A binder for this site has to cover exposed hydrophobic side chains on a set of helices while also accommodating the charged and polar groups that lie among them. The target is an RNA-binding protein from the FCB group, possibly a single domain of it, and the binder is a 125-residue nanobody. None of the designs here has been made or tested, and all structures and outcomes are computed predictions.

Target sequence: MRNSERKPEPEQINKILSKIVSSKALKKGIINVRIEDLWKKVMGENVGKYTQKVEYKNSTLYVYLSSSVLRSELSYGTDKIISLLNSEIGENTISKIIFT

Starting nanobody: DVQLVESGGGSVQAGGSLRLSCAASGKTFRILSMGWFRQAPGKEREGVAAGRTYSGSTYYADSVKGRFTVSLDNAENTVYLQMNSLKPEDTALYYCAAATKFPLDALDPKDYDYWGQGTQVTVSS

In silico complex, binder last:
């Protein structure tokens, strides 16, 4: 019967989800839903209010913001933000962020 | 996840100077902003000075501009407040704070999720 040896740990669950998400067209749709939630989790509700859309394509995160002041401020911190997001994923999934 | 330890408070005469320090430990890579807040007896906690870790941008309350300087040492996860030309109205309990979510207003205490114990600054005339 399935028992303790089949019980996934938190880190193992993240790796399994990443592996499942990495297949083809299903990957694209699931990544976009999960990546927007991840963005809001990491950056907070205040940034979330000004976030119109988040898209992931080819290792690049596209973040659509309704505030030009916020866009300008966050552009100075792209390397830090990439680091925070990848830390939450547990992998180096994002290599670039474009604010539009 | 983040711990903050302030130091440097004390008593000085009006016109004097003090330098506050605040060292962060723990998951410091998550910190997006660090700042100084103060609360005088019977008053609301107010933002004094803050800096964003990723840009180095600094922000000051109008009442302290030109007299106080905030600086960040990202390598040591430490924020400093140099307070010059101190006035009796600067008397307050000074808190260090850190935000792990982006603080839209760098001087709004509601945007900060980690706080130090506070250090007293007393300025006598």
């Amino acid at each position: 019967m399935r028992n303790s040896e089949r019980k996934p740990e938190p880190e193992q669950i993240n790796k399994i989800l990443s592996k499942i998400v990495s297949s083809k067209a299903l990957k694209k749709g699931i990544i976009n839903v999960r990546i927007e939630d991840l963005w809001k989790k990491v950056m907070g509700e205040n940034v979330g209010k000004y976030t119109q859309k988040v898209e992931y394509k080819n290792s690049t995160l596209y973040v659509y913001l309704s505030s030009s002041v916020l866009r300008s401020e966050l552009s100075y911190g792209t390397d830090k933000i990439i680091s925070l997001l990848n830390s939450e994923i547990g992998e180096n999934t994002i290599s670039k962020i474009i604010f539009t | 996840d983040v711990q903050l330890v302030e130091s440097g408070g004390g008593s000085v005469q009006a016109g004097g100077s003090l330098r506050l320090s605040c060292a962060a430990s723990g998951k410091t890579f998550r910190i997006l902003s660090m700042g100084w807040f103060r609360q005088a007896p019977g008053k609301e906690r107010e933002g004094v000075a803050a800096g964003r870790t990723y840009s180095g941008s600094t922000y000051y309350a109008d009442s302290v501009k030109g007299r106080f300087t905030v600086s960040l040492d990202n390598a040591e996860n430490t924020v400093y407040l140099q307070m010059n030309s101190l006035k009796p109205e600067d008397t307050a309990l000074y808190y260090c704070a850190a935000a792990t979510k982006f603080p839209l207003d760098a001087l709004d205490p509601k945007d900060y999720d980690y706080w130090g114990q506070g250090t007293q600054v007393t300025v006598s005339s």

Residues are numbered sequentially along each chain, without an antibody numbering scheme. At the start, the nanobody's CDR1 lies against target K80, L84 and E88, and CDR2 gathers around target E73 and Y76. CDR3 runs along target K41 to N46 and sets its F102 among hydrophobic side chains. All substitutions are in the nanobody, and each design is compared with the parent sequence, the best one up to that point.

S57R, in CDR2, scores above the starting sequence. The serine has no steady contact, whereas the arginine forms a salt bridge with target E73 and lies against target Y76. Its length and positive charge plausibly let it reach an acid that serine cannot. Elsewhere, binder F102 gains packing on target M43 and binder R30 loses it on target L84. S57R enters the parent sequence.

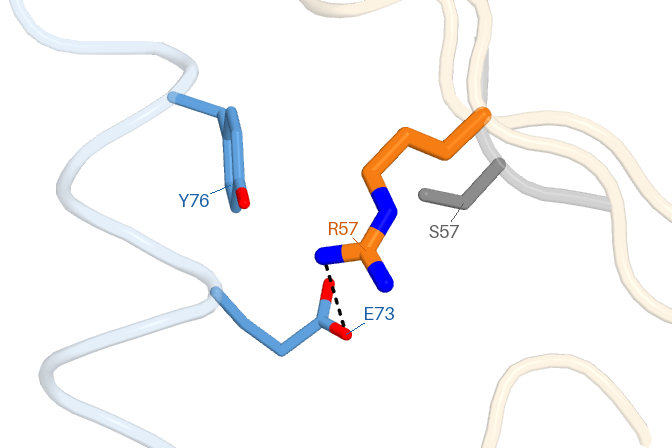
S57R beside target E73 and Y76, with the old side chain gray, the new one orange and target residues blue. The close-ups each come from a single predicted structure, whose polar contacts are dashed; only those that persist from model to model count as bonds in the text.

With F102N in CDR3, the design falls far below the parent sequence. The phenylalanine makes a backbone-to-backbone hydrogen bond with target M43 and packs against target M43, V47, L70 and L74. The asparagine variant has no reliably predicted binding mode, probably because a small polar amide is a poor match for these greasy side chains. F102 stays.

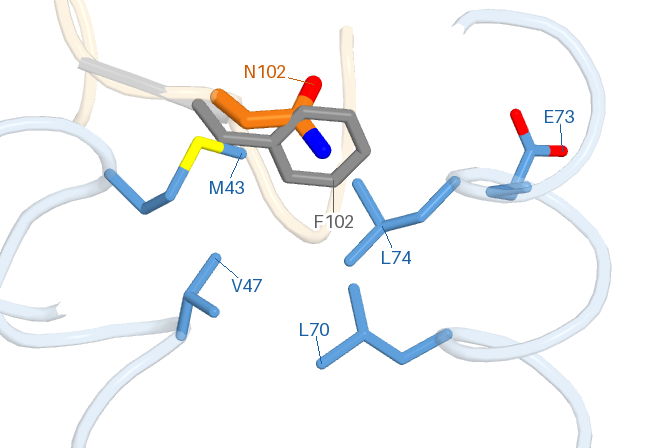
F102N laid onto the earlier design's pose, with target M43, V47, L70, E73 and L74.

R52H, in CDR2, scores below the parent sequence and is dropped. The arginine's salt bridge with target E73 gives way to a glancing contact, as might be expected of histidine, which is shorter and mostly uncharged at neutral pH. Binder Y54 also loses its packing on target Y76, and binder K101 its hydrogen bond to the backbone of target K41.

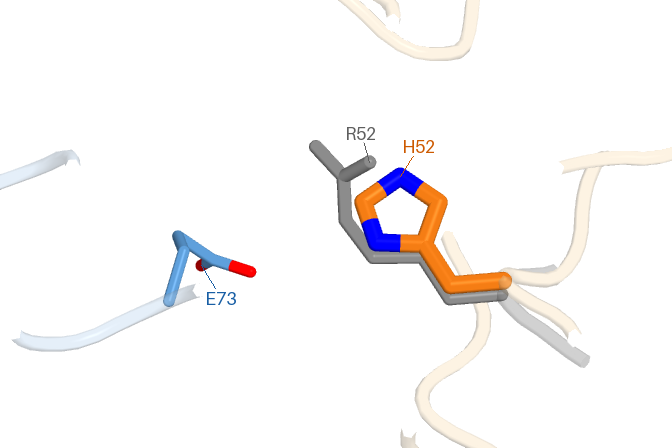
R52H next to target E73.

F102M comes out about level with the parent sequence. Methionine preserves the backbone hydrogen bond and the packing on target M43, V47 and L74, though not on L70. Set beside the asparagine result, this suggests that a sizeable hydrophobic side chain matters more here than aromaticity. The parent sequence keeps phenylalanine.

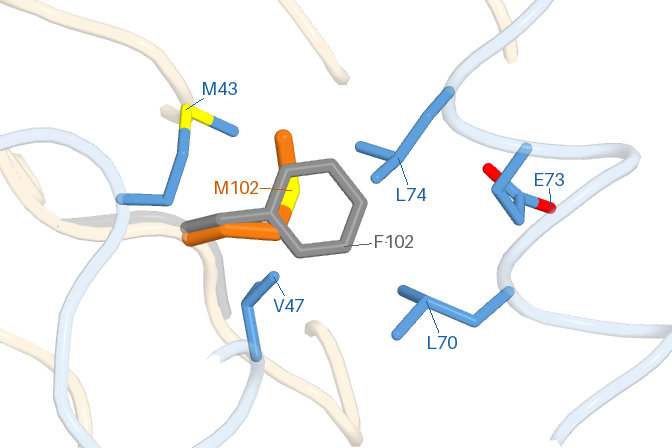
F102M among target M43, V47, L70, E73 and L74.

In CDR1, F29M gives a design that scores below the parent sequence. F29 hydrogen-bonds through its backbone to target K80 and rests on target L84, but with methionine the complex cannot be placed with confidence. The rigid ring may support the loop in a way that a flexible chain does not, although there is no dependable structure to confirm this. F29 is retained.

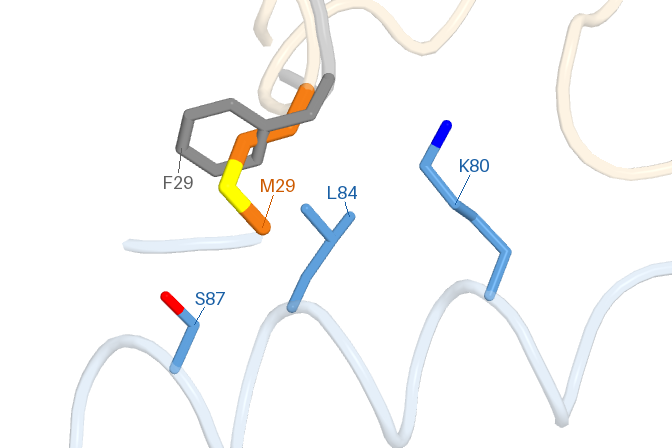
F29M with target K80, L84 and S87.

S55Y, in CDR2, lifts the design above the parent sequence. Serine already packs on target Y76, and tyrosine keeps that contact while adding a hydrogen bond to target E73. A ring tipped with a hydroxyl seems suited to a spot where an aromatic residue adjoins an acid. Binder F29 also gains packing on target S83 and S87, while binder R57 leaves target Y76, so the benefit need not be purely local. S55Y is carried forward.

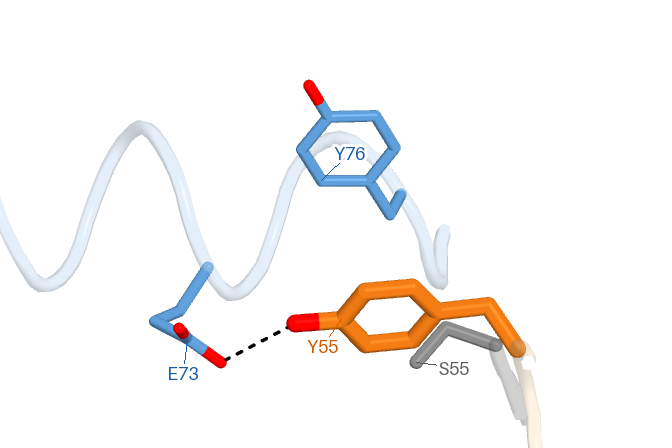
S55Y beside target E73 and Y76.

The combination L32V+Y55F+T100S+F102I scores far below the parent sequence and is discarded. Beforehand, L32 in CDR1 packs on target K80 and L84, Y55 hydrogen-bonds to target E73, T100 in CDR3 grazes target V42, and F102 occupies the hydrophobic patch. The variant yields no trustworthy complex. Losing the tyrosine hydroxyl or putting a shorter, branched side chain at 102 could each matter, but the four effects cannot be separated.

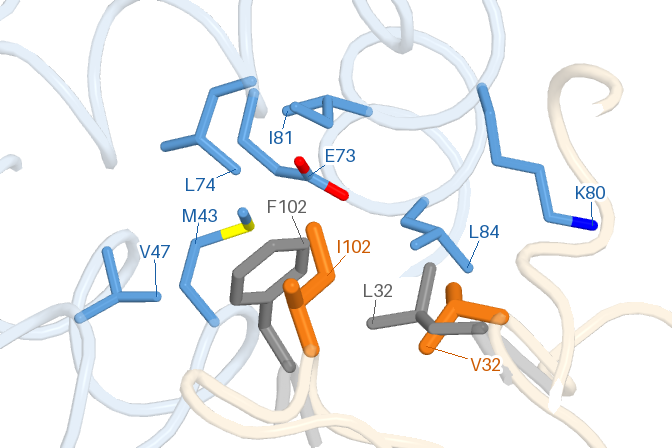
F102I and L32V with target M43, V47, E73, L74, K80, I81 and L84.

L104A, in CDR3, lands far below the parent sequence. Leucine spans target N46, Y50 and L70, whereas alanine reaches only N46. With the surrounding residues unchanged, trimming the side chain to a methyl group probably leaves hydrophobic surface uncovered. The parent sequence is unchanged.

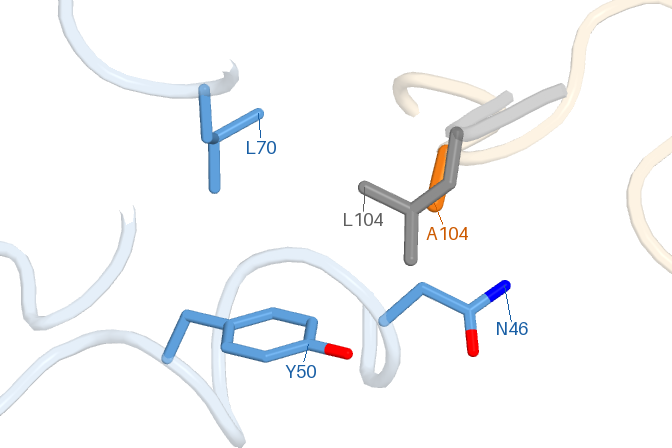
L104A with target N46, Y50 and L70.

L32V+P103F+L104A+D111H scores above the parent sequence. V32 only brushes target K80 and L84, on which leucine had packed. In CDR3, F103 lightly touches target N46, L70 and E73 where proline had no steady contact, A104 makes only faint contacts, and H111 packs on target N46 in place of aspartate's hydrogen bond.

The wider interface shifts too. Binder F102 leaves target V47 and gains I81 and L84, and binder Y54 gains a hydrogen bond to target E73, while binder R57 loses its salt bridge and binder F29 its packing on target S87. Replacing the proline may let the loop settle differently and make the large leucine dispensable, but no single substitution can be credited. All four join the parent sequence, including the L104A that is so costly alone.

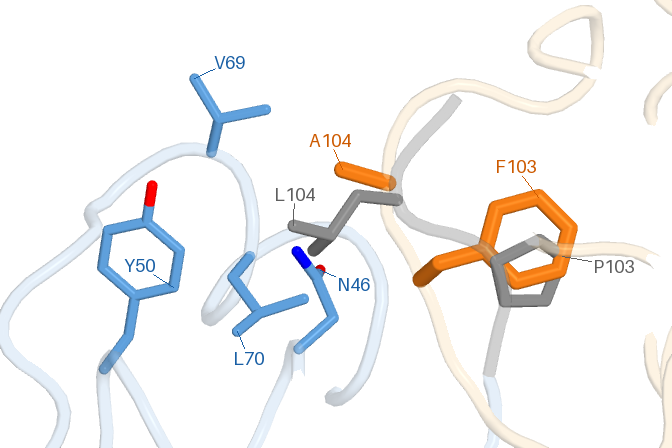
L104A and P103F with target N46, Y50, V69 and L70.

K101G, in CDR3, puts the design below the parent sequence. The lysine hydrogen-bonds to the backbone of target K41 and packs along target M43 and G44, while glycine loses the bond and scarcely meets the other two. Lysine appears useful both for its long aliphatic stem and for a tip that can donate to a backbone carbonyl. K101 stays.

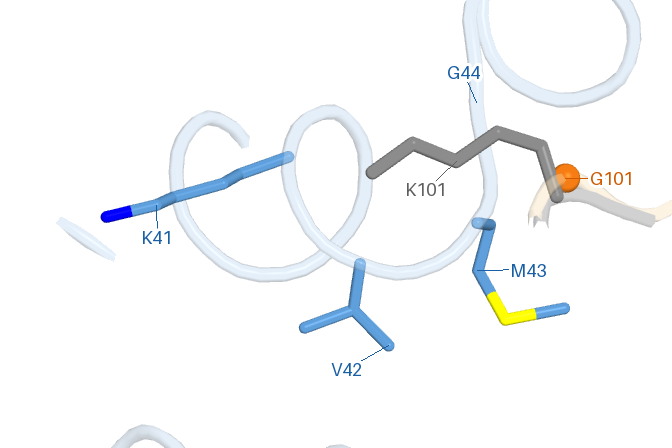
K101G beside target K41, V42, M43 and G44.

Far below the parent sequence comes Y54A+Y55N+Y59R+F102N. It removes three CDR2 tyrosines that each hydrogen-bond to target E73, two of which also pack on target Y76, along with the phenylalanine on the hydrophobic patch. No convincing binding mode is predicted. F102N is very damaging alone in an earlier parent sequence and may be enough to explain this, so the result says little about any one tyrosine. None of the four is kept.

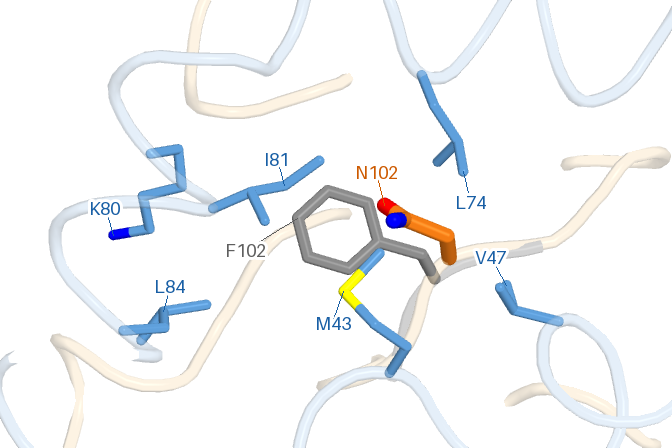
F102N laid onto the earlier design's pose, with target M43, V47, L74, K80, I81 and L84.

Y55T scores below the parent sequence and is set aside. Threonine still packs on target Y76 but gives up the tyrosine's hydrogen bond and packing with target E73. Binder R57 regains target Y76, while binder Y54 loses both its bond to E73 and its packing on Y76. The cost may lie partly in this disturbance of the neighbor, perhaps caused by threonine's branching close to the backbone.

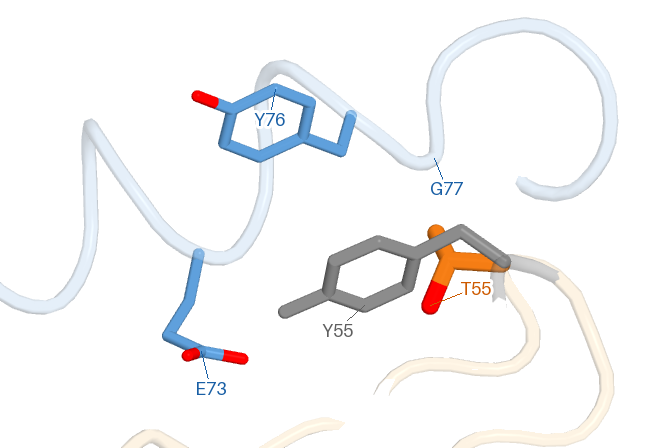
Y55T with target E73, Y76 and G77.

With K101L the design drops far below the parent sequence. Leucine packs only on target G44, losing the contact with target M43 and the hydrogen bond to the K41 backbone. Like glycine, it has no side-chain donor, and its greater cost suggests that branched bulk fits this spot worse than an empty space does. Lysine is again retained.

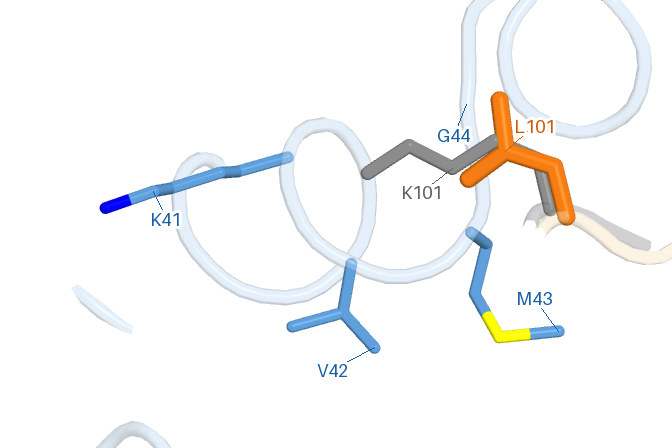
K101L beside target K41, V42, M43 and G44.

D113N, in CDR3, scores above the parent sequence and is adopted. Neither aspartate nor asparagine touches the target steadily, so the contacts do not explain the gain. Removing a negative charge could affect the loop's shape or its longer-range electrostatics, but that is conjecture.

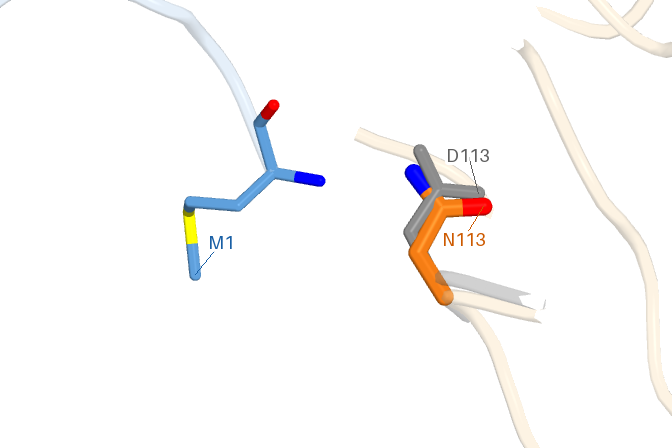
D113N shown with target M1.

The reversion Y55S is roughly tied with the parent sequence. Serine loses the hydrogen bond to target E73 and only skims target Y76, on which binder R57 now packs. Binder Y54 keeps its contacts, unlike in the threonine variant. The tyrosine's earlier advantage thus seems to depend on context, possibly because Y54 now also bonds to E73. Y55 remains in the parent sequence.

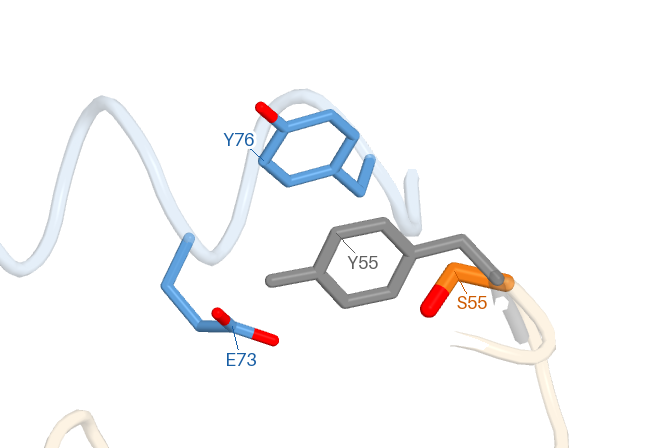
Y55S beside target E73 and Y76.

R52K takes the design above the parent sequence. Lysine keeps the salt bridge with target E73, while binder Y59 loses its hydrogen bond to that acid and binder F102 gains packing on target K80. Together with the histidine result, this points to a need for a long, positively charged side chain. The smaller ammonium group may fit the crowded surroundings of E73 more easily, though the contacts do not settle this. R52K is carried forward.

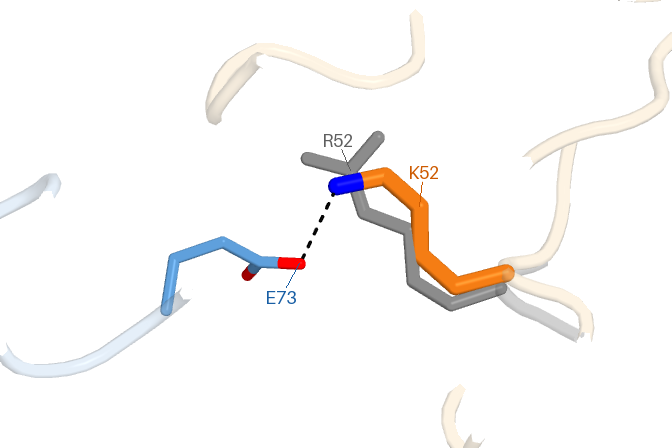
R52K next to target E73.

R30L+Y59R+K101T+A104G scores far below the parent sequence and is not kept. Three of the replaced residues have only marginal contacts: R30 in CDR1 with target L84 and E88, Y59 with target E73, and A104 with target V69, L70 and E73. K101, by contrast, bonds to the backbone of target K41. The variant's placement is too uncertain to interpret. Loss of the lysine is a likely contributor, given the single substitutions there, but it is not isolated.

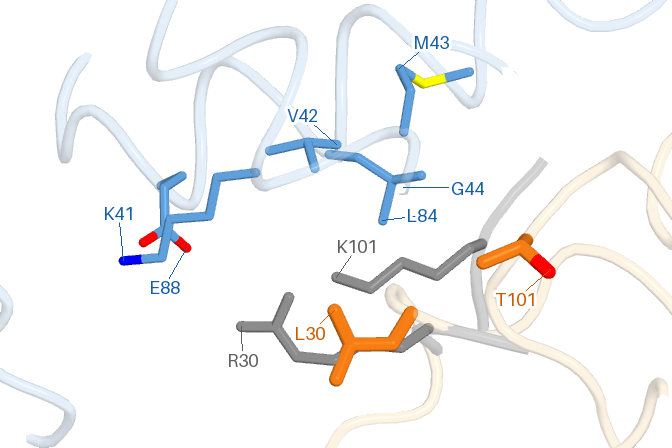
K101T and R30L with target K41, V42, M43, G44, L84 and E88.

For R30K+Y55N+K101I+F102L, the outcome is far below the parent sequence, which stands. R30 has little contact to lose, but Y55 engages target E73 and Y76, K101 holds the target backbone at K41, and F102 packs on target M43, L74, K80, I81 and L84. No reliable complex emerges. Altering both adjacent CDR3 anchors is a plausible cause, although this design cannot show whether leucine alone would serve at 102.

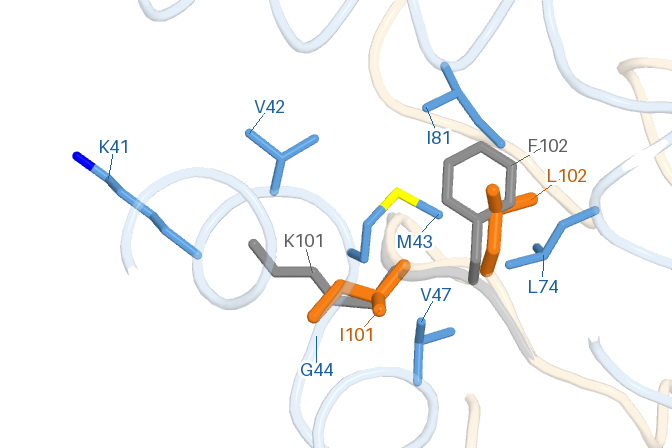
F102L and K101I laid onto the earlier design's pose, with target K41, V42, M43, G44, V47, L74 and I81.

The best design overall carries L32V+R52K+S55Y+S57R+P103F+L104A+D111H+D113N. It scores far above the starting nanobody, and its interface is predicted with confidence.

Final sequence: DVQLVESGGGSVQAGGSLRLSCAASGKTFRIVSMGWFRQAPGKEREGVAAGKTYYGRTYYADSVKGRFTVSLDNAENTVYLQMNSLKPEDTALYYCAAATKFFADALDPKHYNYWGQGTQVTVSS

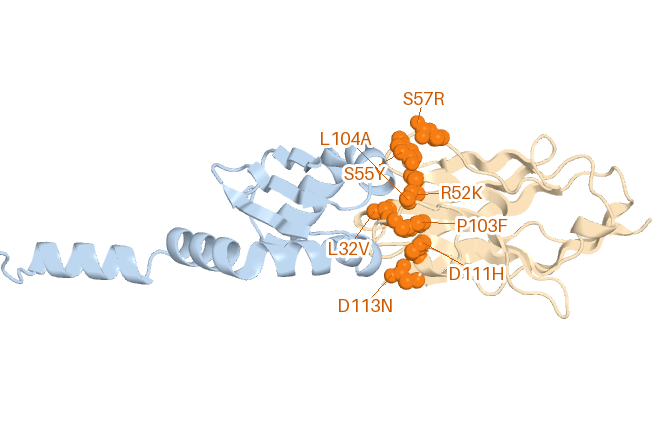
The whole final complex, with the target pale blue, the binder pale orange and the side chains that differ from the start as orange spheres.

For this target, the predictions favor a large hydrophobic side chain at binder position 102, packed among target M43, L74, K80, I81 and L84, with its backbone bonded to M43. Phenylalanine fills that role, and methionine matches it in an early parent sequence. Next to it they favor lysine at 101, reaching the backbone of target K41, and in CDR1 they favor phenylalanine at 29, against target L84.

Around target E73, the modelled preference is for a long positive side chain at binder position 52, with lysine ahead of arginine. Tyrosines at 54 and 55 bond to that acid and cover target Y76, although serine does about as well at 55 in the later context. Arginine at 57 and asparagine at 113 each help when introduced, yet neither is a main contact in the final complex. Histidine at 111 packs on target N46, but its own contribution is untested.

The predictions weigh against asparagine at binder position 102, glycine or leucine at 101, histidine at 52, methionine at 29 and threonine at 55. They also discourage shrinking L104 by itself, since alanine there scores well only as part of L32V+P103F+L104A+D111H.